Mutations in a nanobody modelled against a Kribbella DUF305 domain-containing protein

Target sequence: MAVGVLAAVLLAGCGDPDQKLRDNAAQTARTAASDVNTTRLVVEQLQAHRLWIQPARRMVDDAEKSLGTTADSFSTQQPSTEQSARLYEQVNSTLDDAVAAVTAVRIALGNSDLAAAERQLAALQLSGEDLDQVGELAK

Starting nanobody: QVQLQESGGGLVQAGGSLRLSCVASGRTFSDHSLVWFRQAPGKERKFVAAIREARTRYAESVKGRFTISRDNAKNTVHLQMNSLKPEDTAVYYCHSFLLRDLEDYWGKGTQVTVSS

Predicted starting complex, target first:
């Protein structure tokens, strides 16, 4: 019974002028979370001696480029309501933190400084959680 | 816990410039996302510009004319507004939020009026 009511509510939302922004936000959050989680796993595998530094550098470099492209693409959205502007900034702020953490790892690995990379594990974990949260808020 | 105070508004001719400031007090400033909104008469507040970490964002209508910047030592965010147009006339609000607290704070606003 409640399922049928939810389906009708979803159909009524098809005319929302900010629906494209919300869909893009959810997609962006998923892609960014994947890049953040990849970076975290790379650092963990280095700690465990299960990954060599050269593949690790490439994986983090690729994650940073993907994340940067994702963040830049989302930033071009133009929210049309006050409510969508708040979601827009919540997503962008989460992306800014994620970019900072992933970039710090890329720099650390470029310097062969595993300790500096390990210091980013808490920020990477938190950014992944925050991206999951804003992705849910966007739905 | 966070208080925001805008300043720098006023009356200016089209083509002119103004520099808005927002001073934040309270909790650690560096954790905040800082956003400028504006509200024209009879309209809801609209996004203008934002800054967090090394990244900035602008509404398309102000891109190339407005520049947001941040001075963490003074807990201050600035909005340099150049090439002002009558359609930039609005109350400008500073907005701040802590991502993890889901709390947000607004200043009282500063009036910008651009005459033709």
């Amino acid at each position: 019974m409640a399922v049928g009511v939810l389906a009708a509510v979803l159909l009524a939302g098809c005319g929302d002028p900010d629906q494209k922004l919300r869909d893009n936000a959810a997609q962006t959050a998923r892609t960014a979370a994947s890049d953040v989680n990849t970076t975290r796993l790379v650092v963990e595998q280095l700690q465990a001696h299960r990954l060599w530094i050269q593949p690790a550098r490439r994986m983090v470099d690729d994650a940073e480029k993907s994340l940067g492209t994702t963040a830049d693409s989302f930033s071009t959205q133009q929210p049309s309501t006050e409510q969508s502007a708040r979601l827009y900034e919540q997503v962008n702020s989460t992306l800014d933190d994620a970019v900072a953490a992933v970039t710090a790892v890329r720099i650390a690995l470029g310097n062969s400084d595993l300790a500096a990379a390990e210091r980013q594990l808490a920020a990477l974990q938190l950014s992944g959680e925050d991206l999951d949260q804003v992705g849910e808020l966007a739905k | 816990q966070v208080q925001l105070q805008e300043s720098g508004g006023g009356l200016v001719q089209a083509g002119g410039s103004l520099r808005l400031s927002c001073v934040a007090s309270g909790r650690t400033f560096s954790d905040h996302s800082l956003v400028w909104f504006r509200q024209a008469p009879g309209k809801e507040r609209k996004f203008v510009a934002a800054i967090r970490e090394a990244r900035t964002r602008y509404a398309e209508s102000v891109k190339g004319r407005f520049t947001i910047s941040r001075d963490n030592a003074k807990n201050t965010v600035h909005l340099q507004m150049n090439s002002l147009k009558p359609e930039d006339t609005a109350v400008y609000y500073c907005h701040s939020f802590l991502l993890r607290d889901l709390e947000d704070y607004w200043g009282k606003g500063t009036q910008v009026t651009v005459s033709s």

The site lay mainly on two helical stretches of the target, Glu82 to Ala100 and Leu126 to Leu137, plus the loop from Gln78 to Thr81. It was rich in acidic residues. The nanobody's framework covered the loop and the nearby helix, CDR2 faced target Asp96 and Asp97, and CDR3 reached target Arg86 and Asp130. All structures and binding outcomes were computed predictions, not measurements.

Numbering is sequential along each chain rather than by an antibody scheme, and residues belong to the nanobody unless assigned to the target. Each variant was made from and compared with the working design, initially the starting nanobody.

1. Glutamate 53 to serine, leucine 99 to lysine and aspartate 104 to proline greatly reduced predicted binding. No reliable pose emerged. Proline could not have kept the salt bridge from Asp104 to target Arg86, and lysine put a charge where Leu99 had packed against target Asp130, but neither could be singled out.

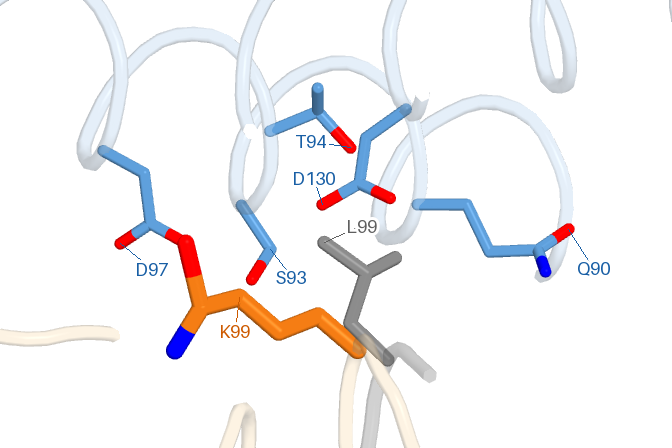
Leucine 99 to lysine near target Thr94, Asp97 and Asp130, with the old side chain gray, the new one orange and target residues blue. Dashes in these pictures mark polar contacts in a single prediction; only those that persist from model to model count as bonds in the text.

2. With arginine 55 to phenylalanine, leucine 99 to methionine and leucine 102 to tyrosine, predicted affinity fell sharply. Arg55 in CDR2 had formed salt bridges with target Asp72 and Asp96, which phenylalanine cannot make. The placement of the nanobody was too uncertain to establish a cause.

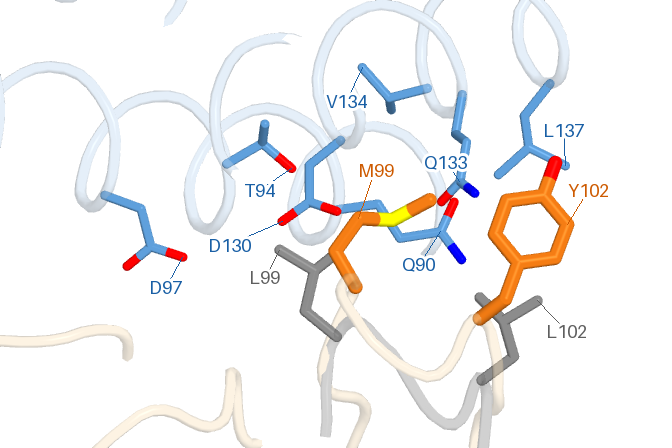
Leucine 99 to methionine and leucine 102 to tyrosine near target Asp130, Gln133 and Leu137.

3. Phenylalanine 97 to glutamine, leucine 99 to tryptophan and arginine 100 to aspartate gave a far poorer predicted binder, again without a dependable pose. Phe97 had rested on target Glu89, Gln90 and Ser93, and Arg100 had paired with target Asp130. Reversing that charge plausibly turned attraction into repulsion.

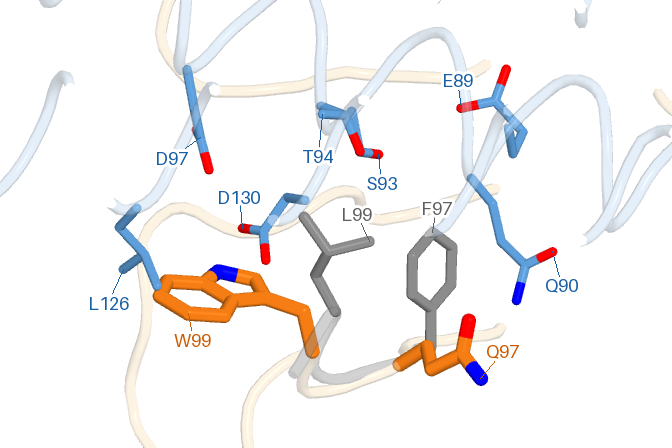
Leucine 99 to tryptophan and phenylalanine 97 to glutamine, overlaid on the earlier pose near target Gln90, Ser93 and Asp130.

4. Alanine 50 to arginine, arginine 52 to histidine and aspartate 104 to glutamate came out behind in the prediction. Arg50 gained salt bridges to target Glu89 and Asp96, His52 hydrogen-bonded to target Asp97 in place of a salt bridge, and Glu104 still paired with target Arg86. However, framework Lys46 and Phe47 lost contact with target Ser80 and Tyr88, perhaps because the long Arg50 altered the fit.

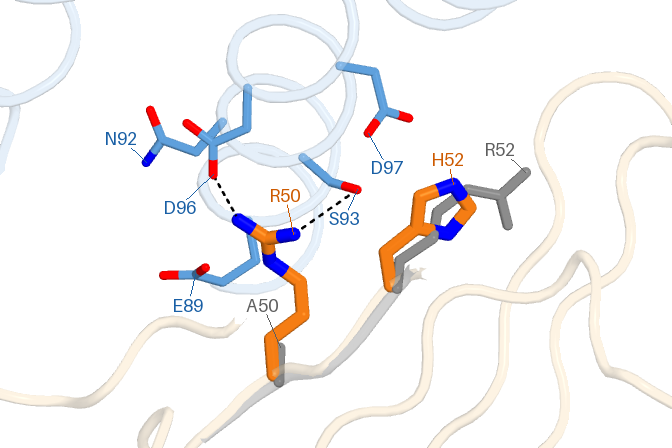
Alanine 50 to arginine and arginine 52 to histidine near target Glu89, Asp96 and Asp97, with the old nanobody overlaid on the new pose.

5. Arginine 52 to glycine with glutamate 53 to leucine increased predicted affinity, and this variant became the working design. It gave up the salt bridge from Arg52 to target Asp97 but also removed the negative charge of Glu53 beside that residue. Both new residues only grazed the target, while Phe47 gained packing on target Pro79 and Tyr58 a backbone hydrogen bond to target Gln78. Relief of repulsion and closer seating on the loop may have outweighed the loss.

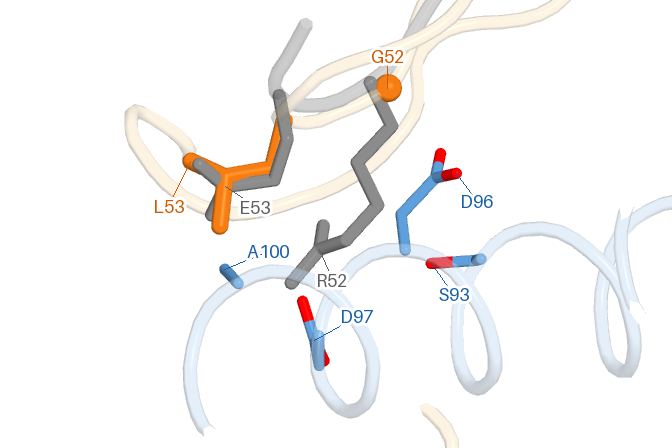
Glutamate 53 to leucine and arginine 52 to glycine near target Asp96, Asp97 and Ala100.

6. Glycine 52 to tyrosine and aspartate 104 to glutamate left predicted binding essentially unchanged, so neither was kept. Tyr52 lay across target Ser93, Asp96 and Asp97 and hydrogen-bonded to the last, while Glu104 preserved the bridge to target Arg86. The extra contacts brought no evident benefit.

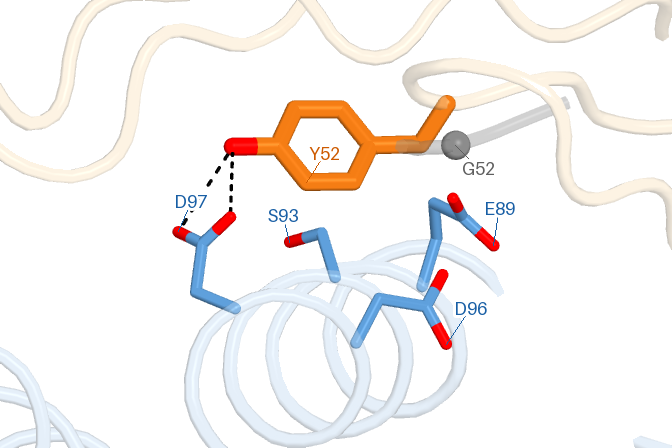
Glycine 52 to tyrosine near target Ser93, Asp96 and Asp97.

7. For serine 33 to threonine, alanine 54 to glycine and aspartate 104 to glutamate, predicted affinity decreased steeply. The mutations were conservative: Thr33 in CDR1 kept the hydrogen bond to target Ser93, Glu104 kept its salt bridge, and Ala54 had hardly touched the target. The cost may have arisen elsewhere, since Phe47 left target Pro79 and Tyr88, and Arg55 lost its bridge to target Asp96.

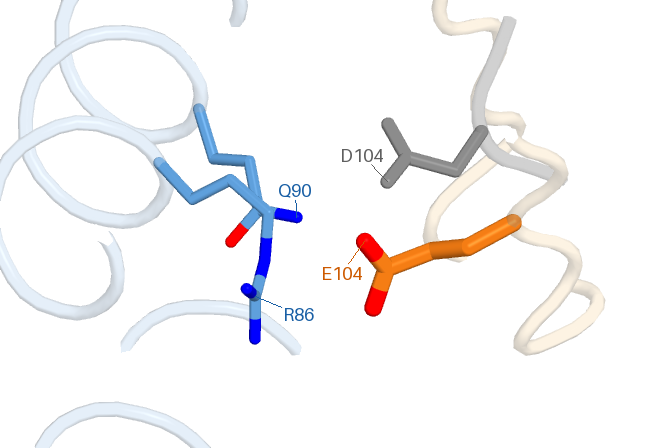
Aspartate 104 to glutamate near target Arg86 and Gln90.

8. Glycine 52 to tyrosine, alanine 54 to glycine and threonine 56 to alanine came out about level in the prediction and were not retained. Tyr52 repeated its contacts from variant 6. Neither Gly54 nor Ala56 engaged the target steadily, suggesting that little depended on the side chains removed.

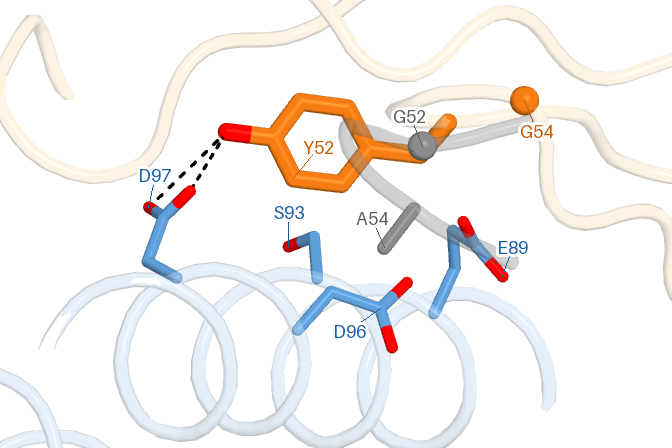
Glycine 52 to tyrosine and alanine 54 to glycine near target Ser93, Asp96 and Asp97.

9. Serine 33 to arginine, arginine 55 to glutamate and leucine 99 to valine made a much poorer predicted binder. Arg33 bridged to target Asp97 and Asp130, but Glu55 set an acid against target Asp96, its former salt-bridge partner, and the shorter Val99 no longer reached target Val134. The pose shifted, and framework packing on target Pro79, Thr81 and Ala85 disappeared.

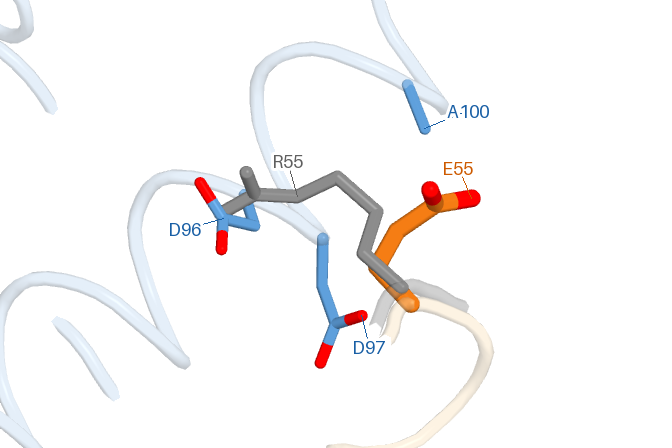
Arginine 55 to glutamate near target Asp96, Asp97 and Ala100, with the old nanobody overlaid on the new pose.

10. Predicted binding was greatly reduced by serine 33 to threonine with glycine 52 to tyrosine. Both residues made the contacts seen for them before, yet Val35 lost target Glu89 and Phe47 again lost target Pro79 and Tyr88. The contacts at the mutated positions did not explain this disruption.

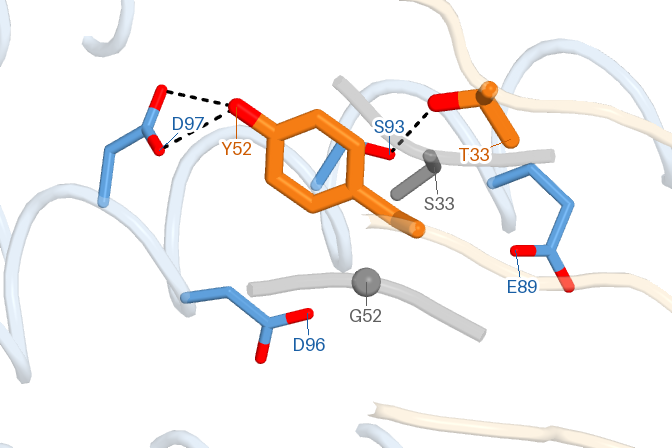
Glycine 52 to tyrosine and serine 33 to threonine near target Glu89, Ser93 and Asp97.

11. Valine 35 to glutamate, alanine 59 to proline and aspartate 104 to glutamate finished far behind in the prediction. Val35 had packed on target Glu89, an unlikely partner for another acid, and Glu35 only brushed target Gln90. Pro59 lost a marginal contact with target Gln78. Although Glu104 held target Arg86, the framework lost the same packing as in variant 9.

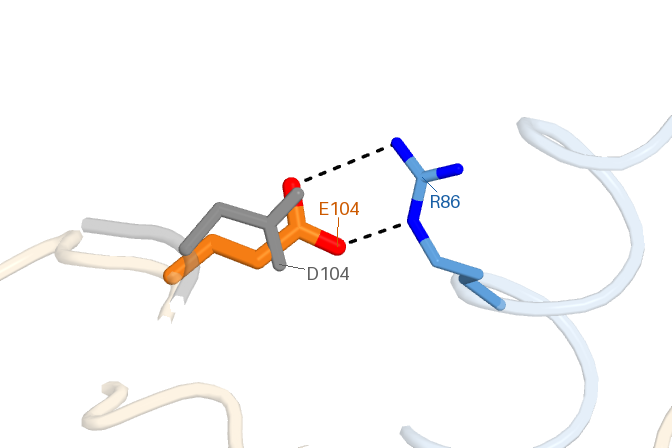
Aspartate 104 to glutamate beside target Arg86, with the old nanobody overlaid on the new pose.

12. Serine 33 to aspartate, leucine 99 to serine and leucine 102 to tyrosine decreased predicted affinity. Asp33 traded the hydrogen bond to target Ser93 for a negative charge near target Glu89 and Asp96. The small Ser99 gave up the packing on target Asp130, Gln133 and Val134. New contacts from Tyr102 to target Gln90, Gln133 and Leu137 apparently failed to compensate.

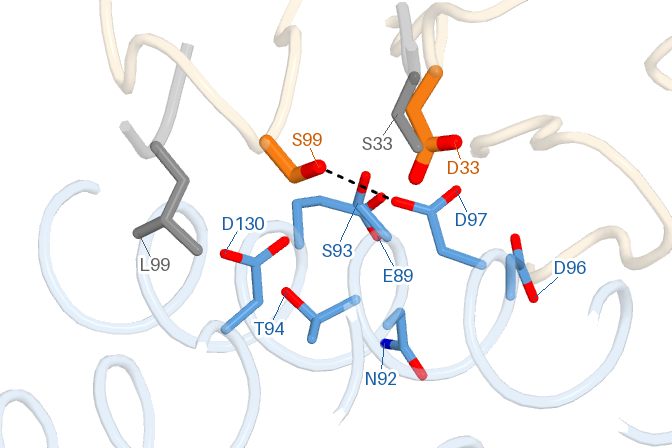
Leucine 99 to serine and serine 33 to aspartate near target Glu89, Ser93, Asp96 and Asp130.

13. Arginine 57 to lysine, tyrosine 58 to valine and arginine 100 to lysine sharply reduced predicted binding and left the pose unresolved. The arginines had combined salt bridges to target Asp96 and Asp130 with packing on target Tyr88 and Leu126, respectively. Lysine keeps the charge but lacks the flat guanidinium group, which may have mattered. The loss of Tyr58, whose backbone had bonded to target Gln78, could also have contributed.

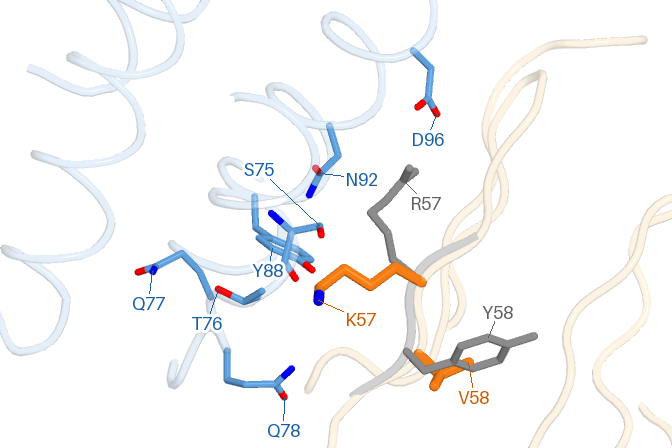
Arginine 57 to lysine and tyrosine 58 to valine, overlaid on the earlier pose near target Gln78, Tyr88 and Asp96.

14. Valine 35 to asparagine, phenylalanine 97 to asparagine and arginine 100 to valine yielded a far poorer predicted binder. Asn97 still met target Gln90, but Asn35 scarcely reached target Glu89, and Val100 lost both the bridge to target Asp130 and the packing on target Leu126. Contacts with target loop residues Gln78, Pro79 and Thr81 were lost too.

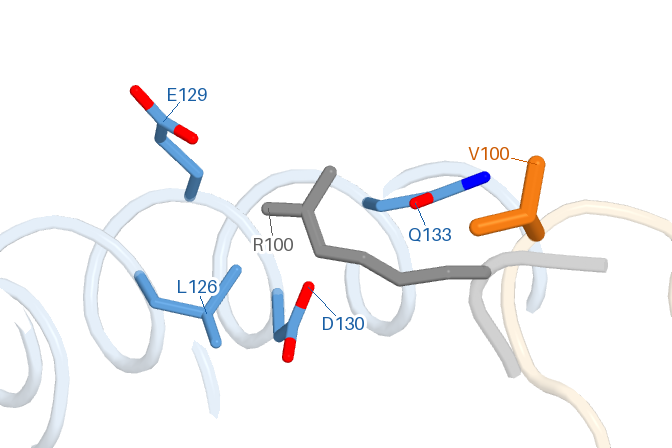
Arginine 100 to valine near target Leu126, Asp130 and Gln133.

15. Serine 33 to threonine, alanine 54 to glycine and leucine 99 to phenylalanine improved predicted binding and were carried forward. Thr33 and Gly54 behaved as in variant 7. Phe99 kept the contacts of leucine and added target Gln90, Thr94 and Leu137, spanning both helices, while Phe97 regained target Glu89 and Ser93. The broad ring was the likeliest source of the gain, though it was never tested alone.

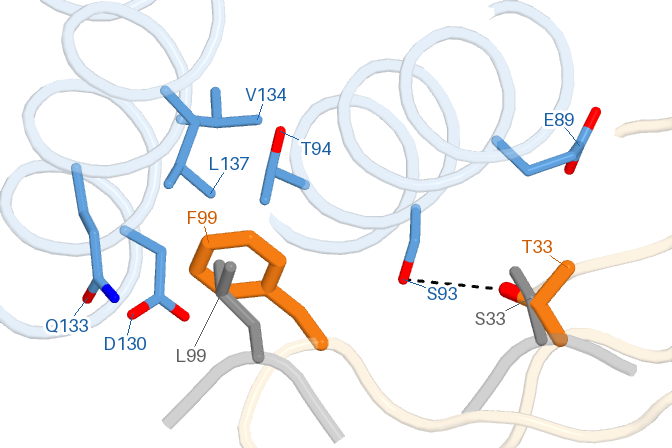
Leucine 99 to phenylalanine and serine 33 to threonine near target Ser93, Thr94, Val134 and Leu137.

16. With glycine 52 to tyrosine, arginine 55 to proline and aspartate 101 to leucine, predicted affinity increased, and all three were kept. Tyr52 again covered target Ser93, Asp96 and Asp97. Pro55 gave up the salt bridge to target Asp96, but the backbone of Leu53 now hydrogen-bonded there, possibly because proline reshaped CDR2. Leu101 made no steady contact, although it removed an acid from a nanobody facing an acidic surface. The three contributions could not be separated.

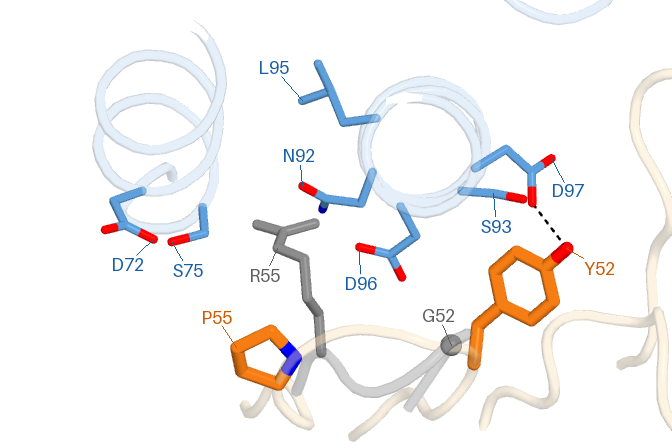
Arginine 55 to proline and glycine 52 to tyrosine near target Asp72, Ser93, Asp96 and Asp97.

Variant 16 was the best design overall, far ahead of the start in predicted binding and with a confidently modelled interface. It differed from the start by Thr33, Tyr52, Leu53, Gly54, Pro55, Phe99 and Leu101.

Final nanobody: QVQLQESGGGLVQAGGSLRLSCVASGRTFSDHTLVWFRQAPGKERKFVAAIYLGPTRYAESVKGRFTISRDNAKNTVHLQMNSLKPEDTAVYYCHSFLFRLLEDYWGKGTQVTVSS

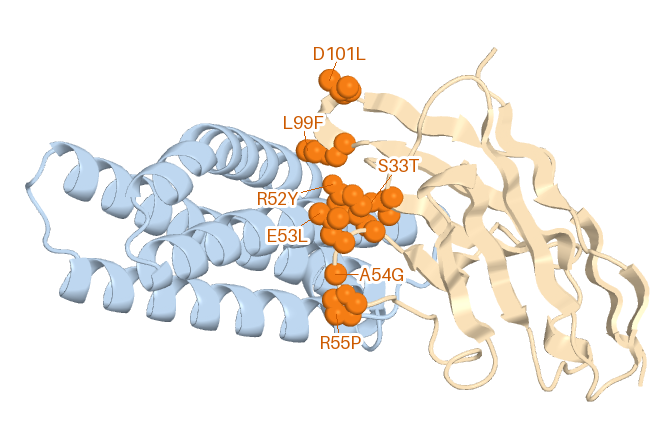
The final complex, with the target pale blue, the nanobody pale orange and side chains that differ from the start as orange spheres.

The predictions favored a framework seated on target residues Gln78 to Tyr88 through Phe37, Glu44 to Phe47 and Glu60. Every variant that lost Phe47 packing fared worse. In CDR3, they favored phenylalanines at 97 and 99, the latter spanning both helices. Lysine, methionine, tryptophan, valine and serine at 99 appeared only in poorer variants, always alongside other mutations. Three charged anchors persisted: Arg57 at target Glu89 and Asp96, Arg100 at target Asp130, and an acid at 104 for target Arg86.

Around target Ser93, Asp96 and Asp97, the predictions favored neutral partners: a small hydroxyl side chain at 33, leucine at 53 and hydrogen bonds from the CDR2 backbone. Thr33 and Tyr52 depended on context, occurring together in both a much poorer variant and the best one. The results argued against acids at 33, 35, 53, 55 or 100, and against adding salt bridges at the expense of the framework's fit.